Scientist: Here are the two chains we're discussing.
Target, a ryanodine receptor Ryr domain from Cyanobacteriota: MQHFPDLVDTSAVSLSSEYLHLAEALAHNDHCRWGNALLKLGWQYGPQFDPVRQTHPHLVPFETLPEEAKSTKLKLFLDNFKVVLALGYRLEKDHQPPLGRSLPDDHQPCSTRPTLAATHG
Starting binder, a 67-residue minibinder: MKLDEKLFERLLKALKGKGFYELAIDFREAFDYFFEKINKTTDPKEREFYRKILIKTLIDALKILFD

This is the structural model for those sequences.
Amino acid sequence: MQHFPDLVDTSAVSLSSEYLHLAEALAHNDHCRWGNALLKLGWQYGPQFDPVRQTHPHLVPFETLPEEAKSTKLKLFLDNFKVVLALGYRLEKDHQPPLGRSLPDDHQPCSTRPTLAATHG
Amino acid sequence: MKLDEKLFERLLKALKGKGFYELAIDFREAFDYFFEKINKTTDPKEREFYRKILIKTLIDALKILFD
């Protein structure tokens, strides 16, 4: 097979700030999922990746990650939102924001902090 | 559990399929490090040490996949 013809063309799609903020929230949640998996296996923060000592430099809160690392985590979510828009769908935030009740422990590398729509809407 | 490179490749693919792409990268780096140590060392105690850790890495990948 030399070509997959059903790829959606997203070259003309730009994302509004609402979709950028949502993609960041999804990337943040994905970071928590990844970090909690490693923490469950006994990994901890360390300044270098060390599989013998089980340390990883990204086992930190999402907000403190280097921008390059955040951009890498965002890539899939941003690309998928462009496909959603190119296919003619739109996401709308519920005006009643019931999410985001969990607070992180001091030893957790991530926090789930949903952004309320009223502030940037 | 005897380690097989093909089995490990299948486990990494399964991790990616569950959305654990970064975790698959981490486990790939760990596997490659331990595999190199096992193949390069002439000390049987050191070889068995890294072999046990490699097996643990494989088991840890399985724990994530079936959690």
Where on the target does the binder sit?

Colleague: On a patch built from helices and neighboring loops. The target's helices supply Asp30, Arg33, Trp34, Ala37, Leu38, Lys40, Leu41 and Lys73; its loops supply Phe49, Pro51, Val52, Gln54 and His56. So there is a greasy surface with charges around it. The binder covers it mostly with its second and third helices. All structures and binding outcomes here are computed, not measured, and whether any of these designs really binds is unknown.

Scientist: Start at the end of the binder's third helix. Asp60 lies against target Leu41, and Asp67, in the tail, forms a salt bridge with target Lys40. What does the mutant D60V + D67L do?

Colleague: It is predicted to bind much more weakly, so the starting design remains the parent. The model finds no placement it trusts, so there are no new contacts to compare. Both changes swap an acid for a greasy side chain, and D67L cannot keep the salt bridge with Lys40. That loss may contribute, but the pair doesn't show which change matters more.

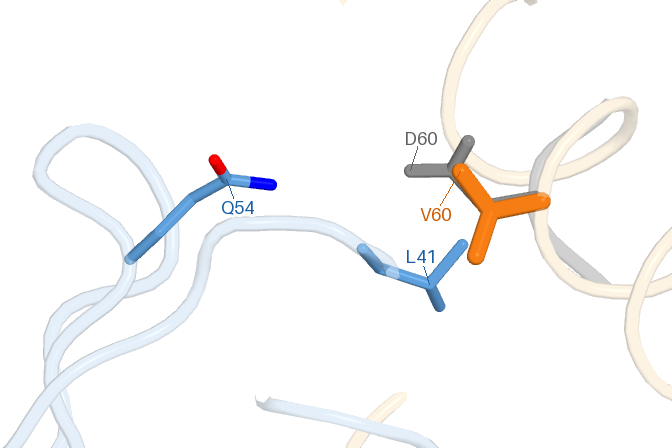
Close-up of D60V laid onto the earlier design's pose, with the old side chain gray, the new one orange, and target residues Leu41 and Gln54 blue. Only one of the repeated predictions is pictured each time, with dashes for its possible hydrogen bonds; a bond that most other predictions lack is treated as absent in the text.

Scientist: Now the start of the second helix. Binder Phe20, in the loop before it, rests on target Arg33, and Leu23 sits against Trp34 and Leu38. What about F20V + L23Y?

Colleague: This mutant comes out far behind in the prediction, and the parent stays. Again the model commits to no reliable pose. Valine is smaller than phenylalanine and not aromatic, while tyrosine is bulkier than leucine and brings a hydroxyl to a greasy spot. Either could plausibly disturb the fit; the pair can't separate them.

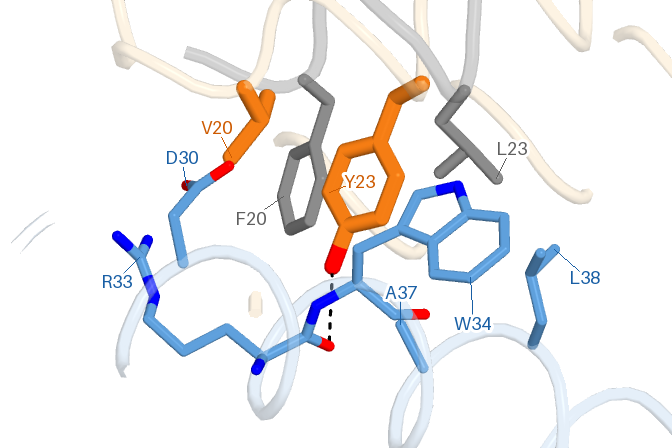
Close-up of L23Y and F20V, with target residues Asp30, Arg33, Trp34, Ala37 and Leu38.

Scientist: Lys18, at the end of the first helix, hydrogen-bonds to target Arg33 through its backbone. Glu22 touches Trp34 and bridges to Lys73, though it also lies near the like-charged Asp30. How does K18Q + E22D fare?

Colleague: It is predicted to strengthen binding, and it becomes the new parent. The listed contacts don't explain the gain: residue 18 keeps its backbone hydrogen bond, and residue 22 keeps Trp34, the salt bridge with Lys73 and the awkward closeness to Asp30. What E22D does is preserve the negative charge on a shorter side chain. Credit stays with the pair.

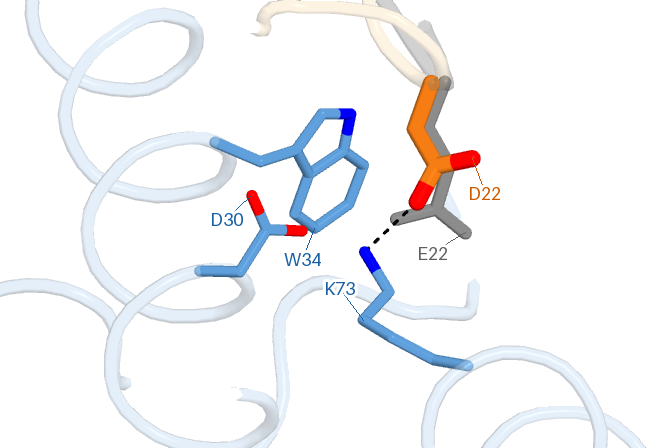
Close-up of E22D, with target residues Asp30, Trp34 and Lys73.

Scientist: From this parent, the mutant D22H + E29H puts histidine at two acidic positions on the second helix. Glu29 touches target Phe49. What happens?

Colleague: It is predicted to weaken binding, so the parent is unchanged. His22 still meets Trp34 but no longer has the salt bridge with Lys73. His29 still reaches Phe49, and elsewhere binder Ile64 loses its contact with Ala37. Losing the negative charge opposite Lys73 is a reasonable suspect, though E29H came along with it.

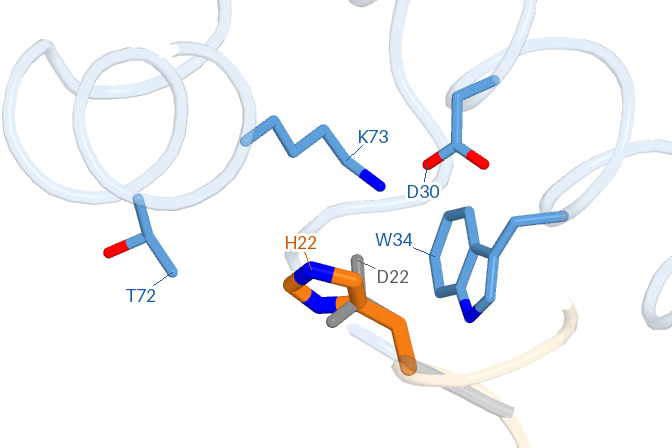
Close-up of D22H, with target residues Asp30, Trp34, Thr72 and Lys73.

Scientist: Next is G17A + Q18K, at the end of the first helix. Gly17 has no steady contact with the target, and Q18K restores the starting lysine.

Colleague: The mutant is predicted to be about neutral, and the parent stays. Residue 18 holds its backbone hydrogen bond to Arg33 with either side chain, and Ala17 remains clear of the target. Since that bond comes from the backbone, the side chain at 18 may matter little here.

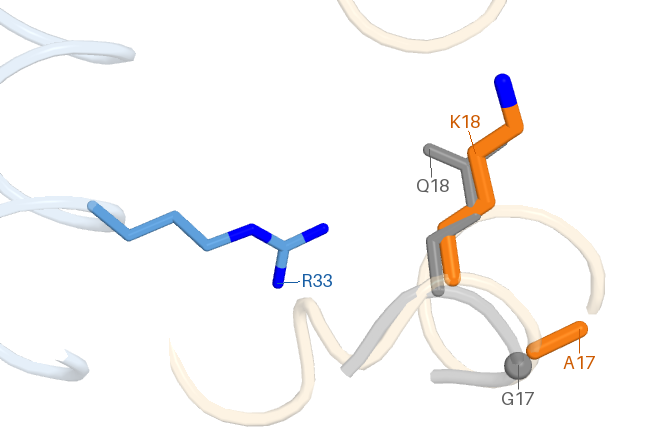
Close-up of Q18K and G17A, with target residue Arg33.

Scientist: In the loop between the first two helices, Gly19 only grazes Asp30 and Arg33. What does G19I + F20Q do there?

Colleague: It is predicted to be strongly deleterious, so the parent holds. Ile19 does gain contact with Asp30, Arg33 and Trp34, but Gln20 loses steady contact altogether. Nearby, Gln18 gives up its backbone hydrogen bond, Asp22 its contact with Trp34, and Asp26 its contact with Phe49. Some new greasy contacts appear, yet they don't offset this in the prediction. My inference is that a bulky residue in place of glycine shifts the loop, though F20Q also removes an aromatic ring.

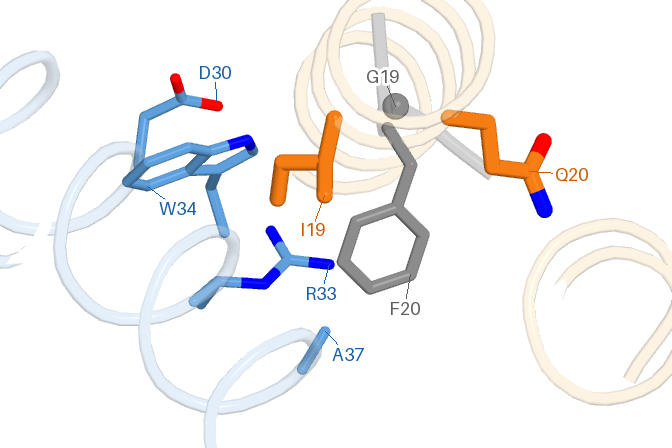
Close-up of G19I and F20Q, with target residues Asp30, Arg33, Trp34 and Ala37.

Scientist: Asp26, midway along the second helix, hydrogen-bonds to Trp34 and His56 and touches Phe49. Lys63, on the third helix, lies against Leu41. What about D26T + K63E?

Colleague: It comes out about level in the prediction, and the parent is kept. Thr26 keeps the hydrogen bond to Trp34, loses His56 and Phe49, and picks up Leu38. Glu63 has only a slight touch on Leu41. Elsewhere, binder Leu23 gains Ala37, Tyr33 gains Pro51 and binder Phe49 gains Val52, while Phe34 loses Val52. These gains and losses may roughly cancel.

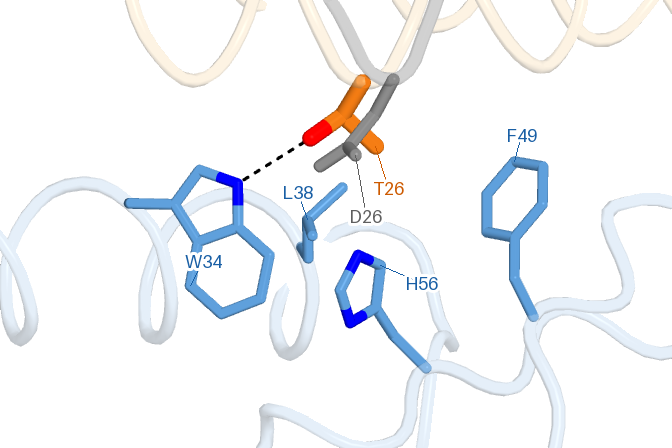
Close-up of D26T, with target residues Trp34, Leu38, Phe49 and His56.

Scientist: The next mutant is D26W + I64K. Ile64, on the third helix, sits against target Ala37 and Leu41.

Colleague: It is predicted to bind far more weakly; the parent remains. With no dependable pose, the new contacts can't be read. Tryptophan is much larger than aspartate and lacks its charge, while I64K puts a charged side chain where a greasy one met greasy neighbors. Both look like poor matches, but neither is isolated.

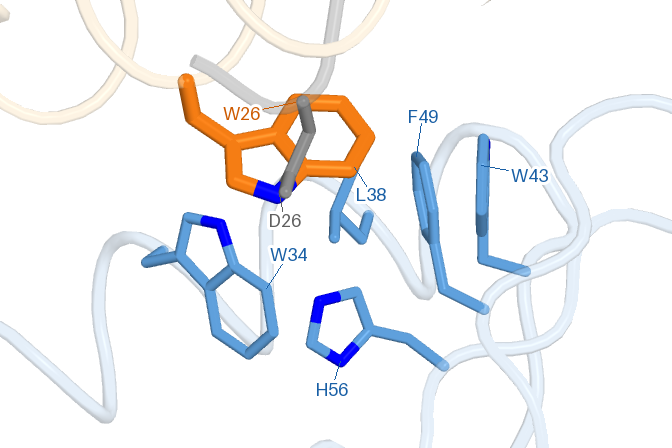
Close-up of D26W, with target residues Trp34, Leu38, Trp43, Phe49 and His56.

Scientist: L23I + F49L looks gentler, since both changes keep the side chains greasy. Binder Phe49, on the third helix, lightly touches target Val52.

Colleague: Even so, it is predicted to weaken binding severely, and the parent stays. The model can't place this mutant with confidence, so the contacts don't say why. Isoleucine has leucine's size but branches closer to the backbone, so shape at 23 could matter. F49L also removes an aromatic ring, which leaves the cause open.

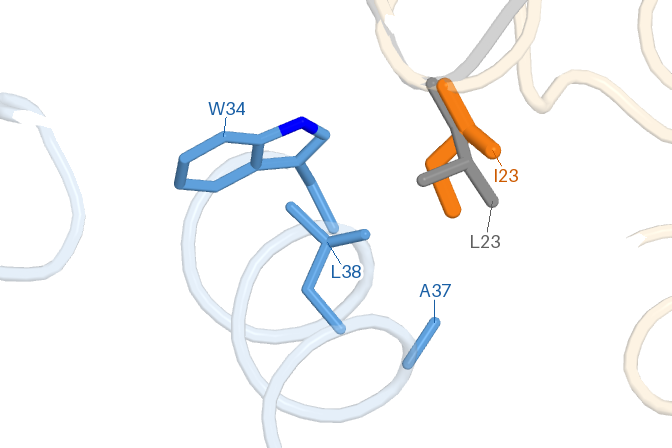
Close-up of L23I, with target residues Trp34, Ala37 and Leu38.

Scientist: What if two charged residues turn greasy, as in E29M + K63I? Glu29 faces target Phe49, and Lys63 faces Leu41.

Colleague: This mutant comes out ahead in the prediction and becomes the new parent. Met29 still meets Phe49, Ile63 still meets Leu41, and binder Tyr33 gains contact with Pro51. The likely reason is that greasy side chains suit these greasy neighbors better than charged ones do. The two changes share the credit.

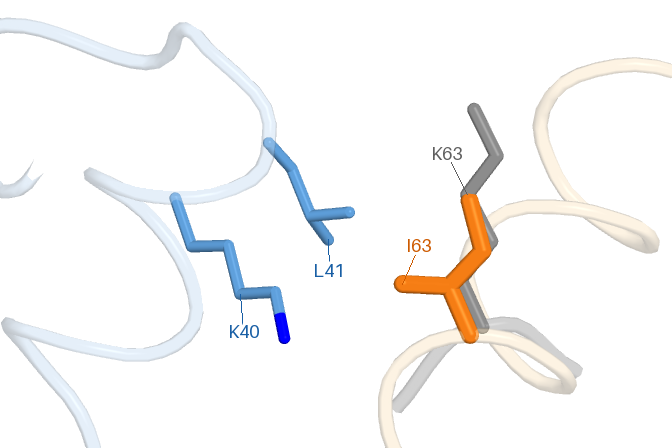
Close-up of K63I, with target residues Lys40 and Leu41.

Scientist: Back to the loop, with F20Y + L65I. Leu65, on the third helix, has no steady contact with the target.

Colleague: The mutant is predicted to be about neutral, so the parent carries on. Tyr20 still rests on Arg33, and Ile65 stays out of contact. Tyr33 loses Pro51, with no clear cost in the prediction. Tyrosine keeps the aromatic ring, which probably explains why it is tolerated.

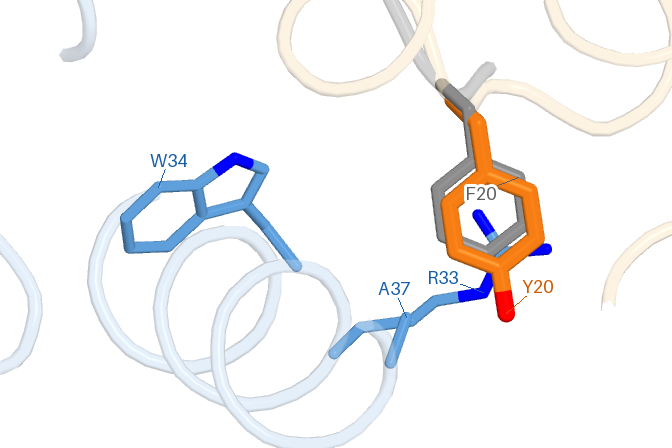
Close-up of F20Y, with target residues Arg33, Trp34 and Ala37.

Scientist: D22N + D26N removes two negative charges from the second helix while barely changing side-chain size. What does that do?

Colleague: It is predicted to be highly deleterious, and the parent stays. Asn22 keeps Trp34 and gains a hydrogen bond to Asp30, but loses the salt bridge with Lys73. Asn26 loses its hydrogen bonds to Trp34 and His56 and its contact with Phe49, touching Leu38 instead. Leu23 gains Ala37, while Ala30 loses Pro51. With size nearly constant, the missing charge is the natural suspect, though the two positions can't be separated.

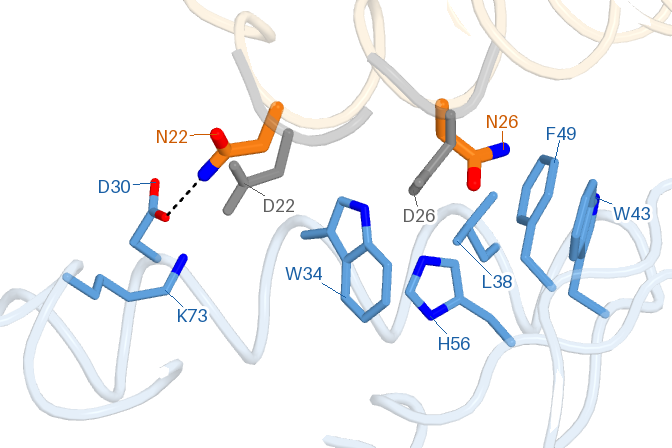
Close-up of D26N and D22N, with target residues Asp30, Trp34, Leu38, Trp43, Phe49, His56 and Lys73.

Scientist: Then L23W + A30F, which adds bulk on the second helix. Ala30 sits against target Pro51.

Colleague: Predicted binding is much weaker, and the parent is unchanged. No trustworthy pose emerges. Both replacements are greasy but far larger than the originals, so crowding is a plausible cause, with no way to tell at which position.

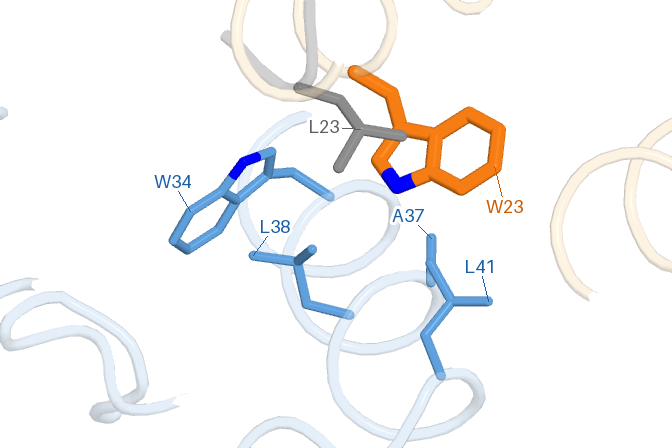
Close-up of L23W, with target residues Trp34, Ala37, Leu38 and Leu41.

Scientist: A30L + D60A tries a smaller step up in size at 30, and removes the acid at 60.

Colleague: It too falls far behind in the prediction, leaving the parent in place. The pose is again unreliable. Leucine may still be too big beside Pro51, but D60A also takes away a charge, so the blame can't be assigned.

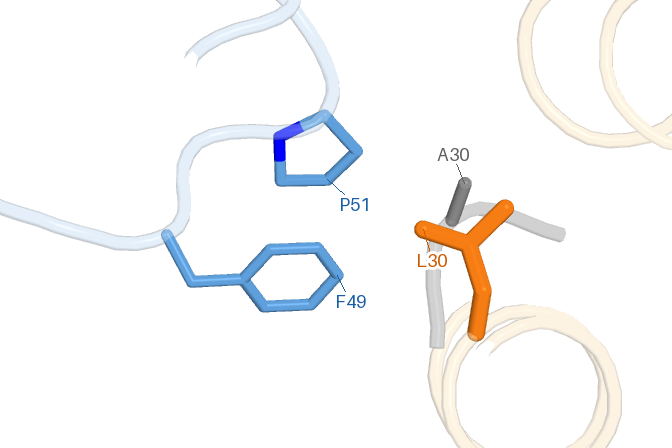
Close-up of A30L, with target residues Phe49 and Pro51.

Scientist: F20Y returns in F20Y + F27M. Phe27, on the second helix, lies against target Leu41.

Colleague: The prediction shows no clear change, so the parent is kept. Tyr20 stays on Arg33. Met27 has only a light touch on Leu41, and Leu23 loses Trp34. Methionine is still greasy, which may soften the loss of the ring.

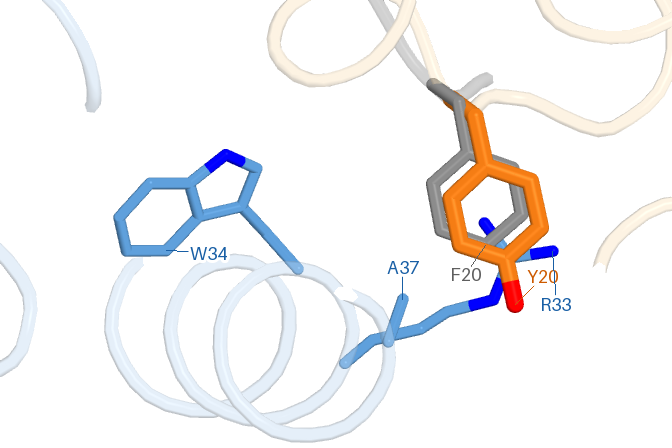
Close-up of F20Y, with target residues Arg33, Trp34 and Ala37.

Scientist: And F20Y + D26P, with a proline inside the second helix?

Colleague: This one is predicted to bind far more weakly, and the parent stays. The model offers no pose to rely on. F20Y came out neutral in two other pairs, so D26P is the likelier culprit: proline tends to break helices, and it can't replace aspartate's charge.

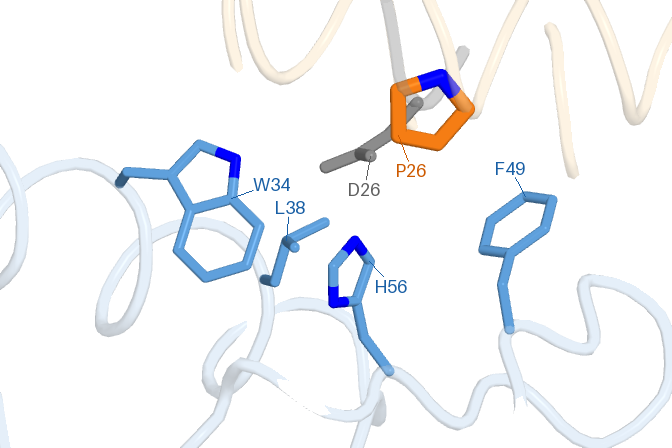
Close-up of D26P, with target residues Trp34, Leu38, Phe49 and His56.

Scientist: Last, F20S + F34Y. Phe34, on the second helix, touches target Pro51 and Val52.

Colleague: It is predicted to be strongly deleterious, so the parent stands. There is no confident placement to inspect. Serine is small and polar and leaves Arg33 without an aromatic partner, while F34Y adds a hydroxyl near greasy residues. F20S seems the harsher change, but that is only an inference.

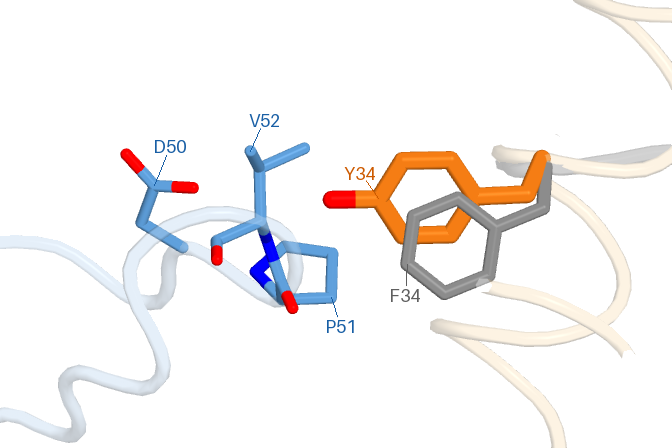
Close-up of F34Y laid onto the earlier design's pose, with target residues Asp50, Pro51 and Val52.

Scientist: So which design finishes on top?

Colleague: The parent that arose from E29M + K63I. Relative to the start it carries K18Q, E22D, E29M and K63I, and it is predicted to bind much more tightly than the starting design.
Best design: MKLDEKLFERLLKALKGQGFYDLAIDFRMAFDYFFEKINKTTDPKEREFYRKILIKTLIDALIILFD

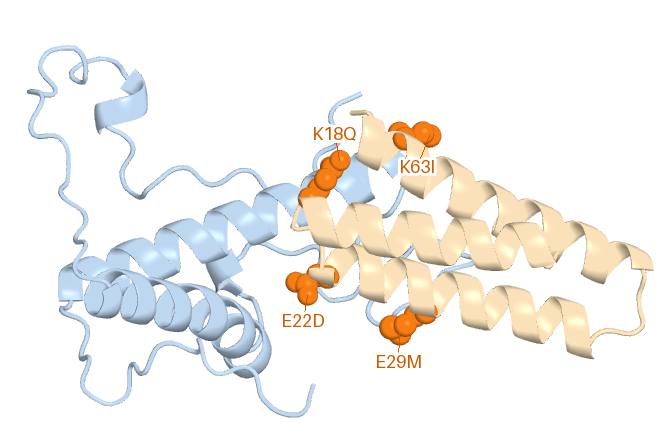
The whole final complex, with the target pale blue, the binder pale orange, and the side chains that differ from the start as orange spheres.

Scientist: What does this target want from a binder, then?

Colleague: The predictions favor a greasy core with acids placed around it. At 23, keep leucine: tyrosine, isoleucine and tryptophan all sit in mutants that fall far behind, though each had a partner change. At 20, keep an aromatic ring over Arg33; tyrosine is tolerated, while the mutants with valine, glutamine or serine do badly.

Scientist: And the charged positions?

Colleague: At 22, favor an acid facing Lys73; aspartate is in the best design, and the histidine and asparagine mutants lose that salt bridge. At 26, aspartate is the safe choice. Threonine came out level alongside K63E, but the mutants with tryptophan, asparagine or proline fare far worse. Keeping Asp60 and Asp67 is also prudent, since the mutants that lose them drop sharply, though never through a single change.

Scientist: Where does greasiness help?

Colleague: At 29 and 63, where methionine and isoleucine arrived together and meet Phe49 and Leu41. At 30, stay small beside Pro51, because the mutants with phenylalanine and leucine both fail in the prediction. Keep Phe34 and Ile64 too, with less certainty, as each was changed only once and in company. At 18 the backbone makes the contact, so the side chain looks flexible. What to avoid is extra bulk at 23 or 30, lost acids at 22 or 26, and a lost ring at 20.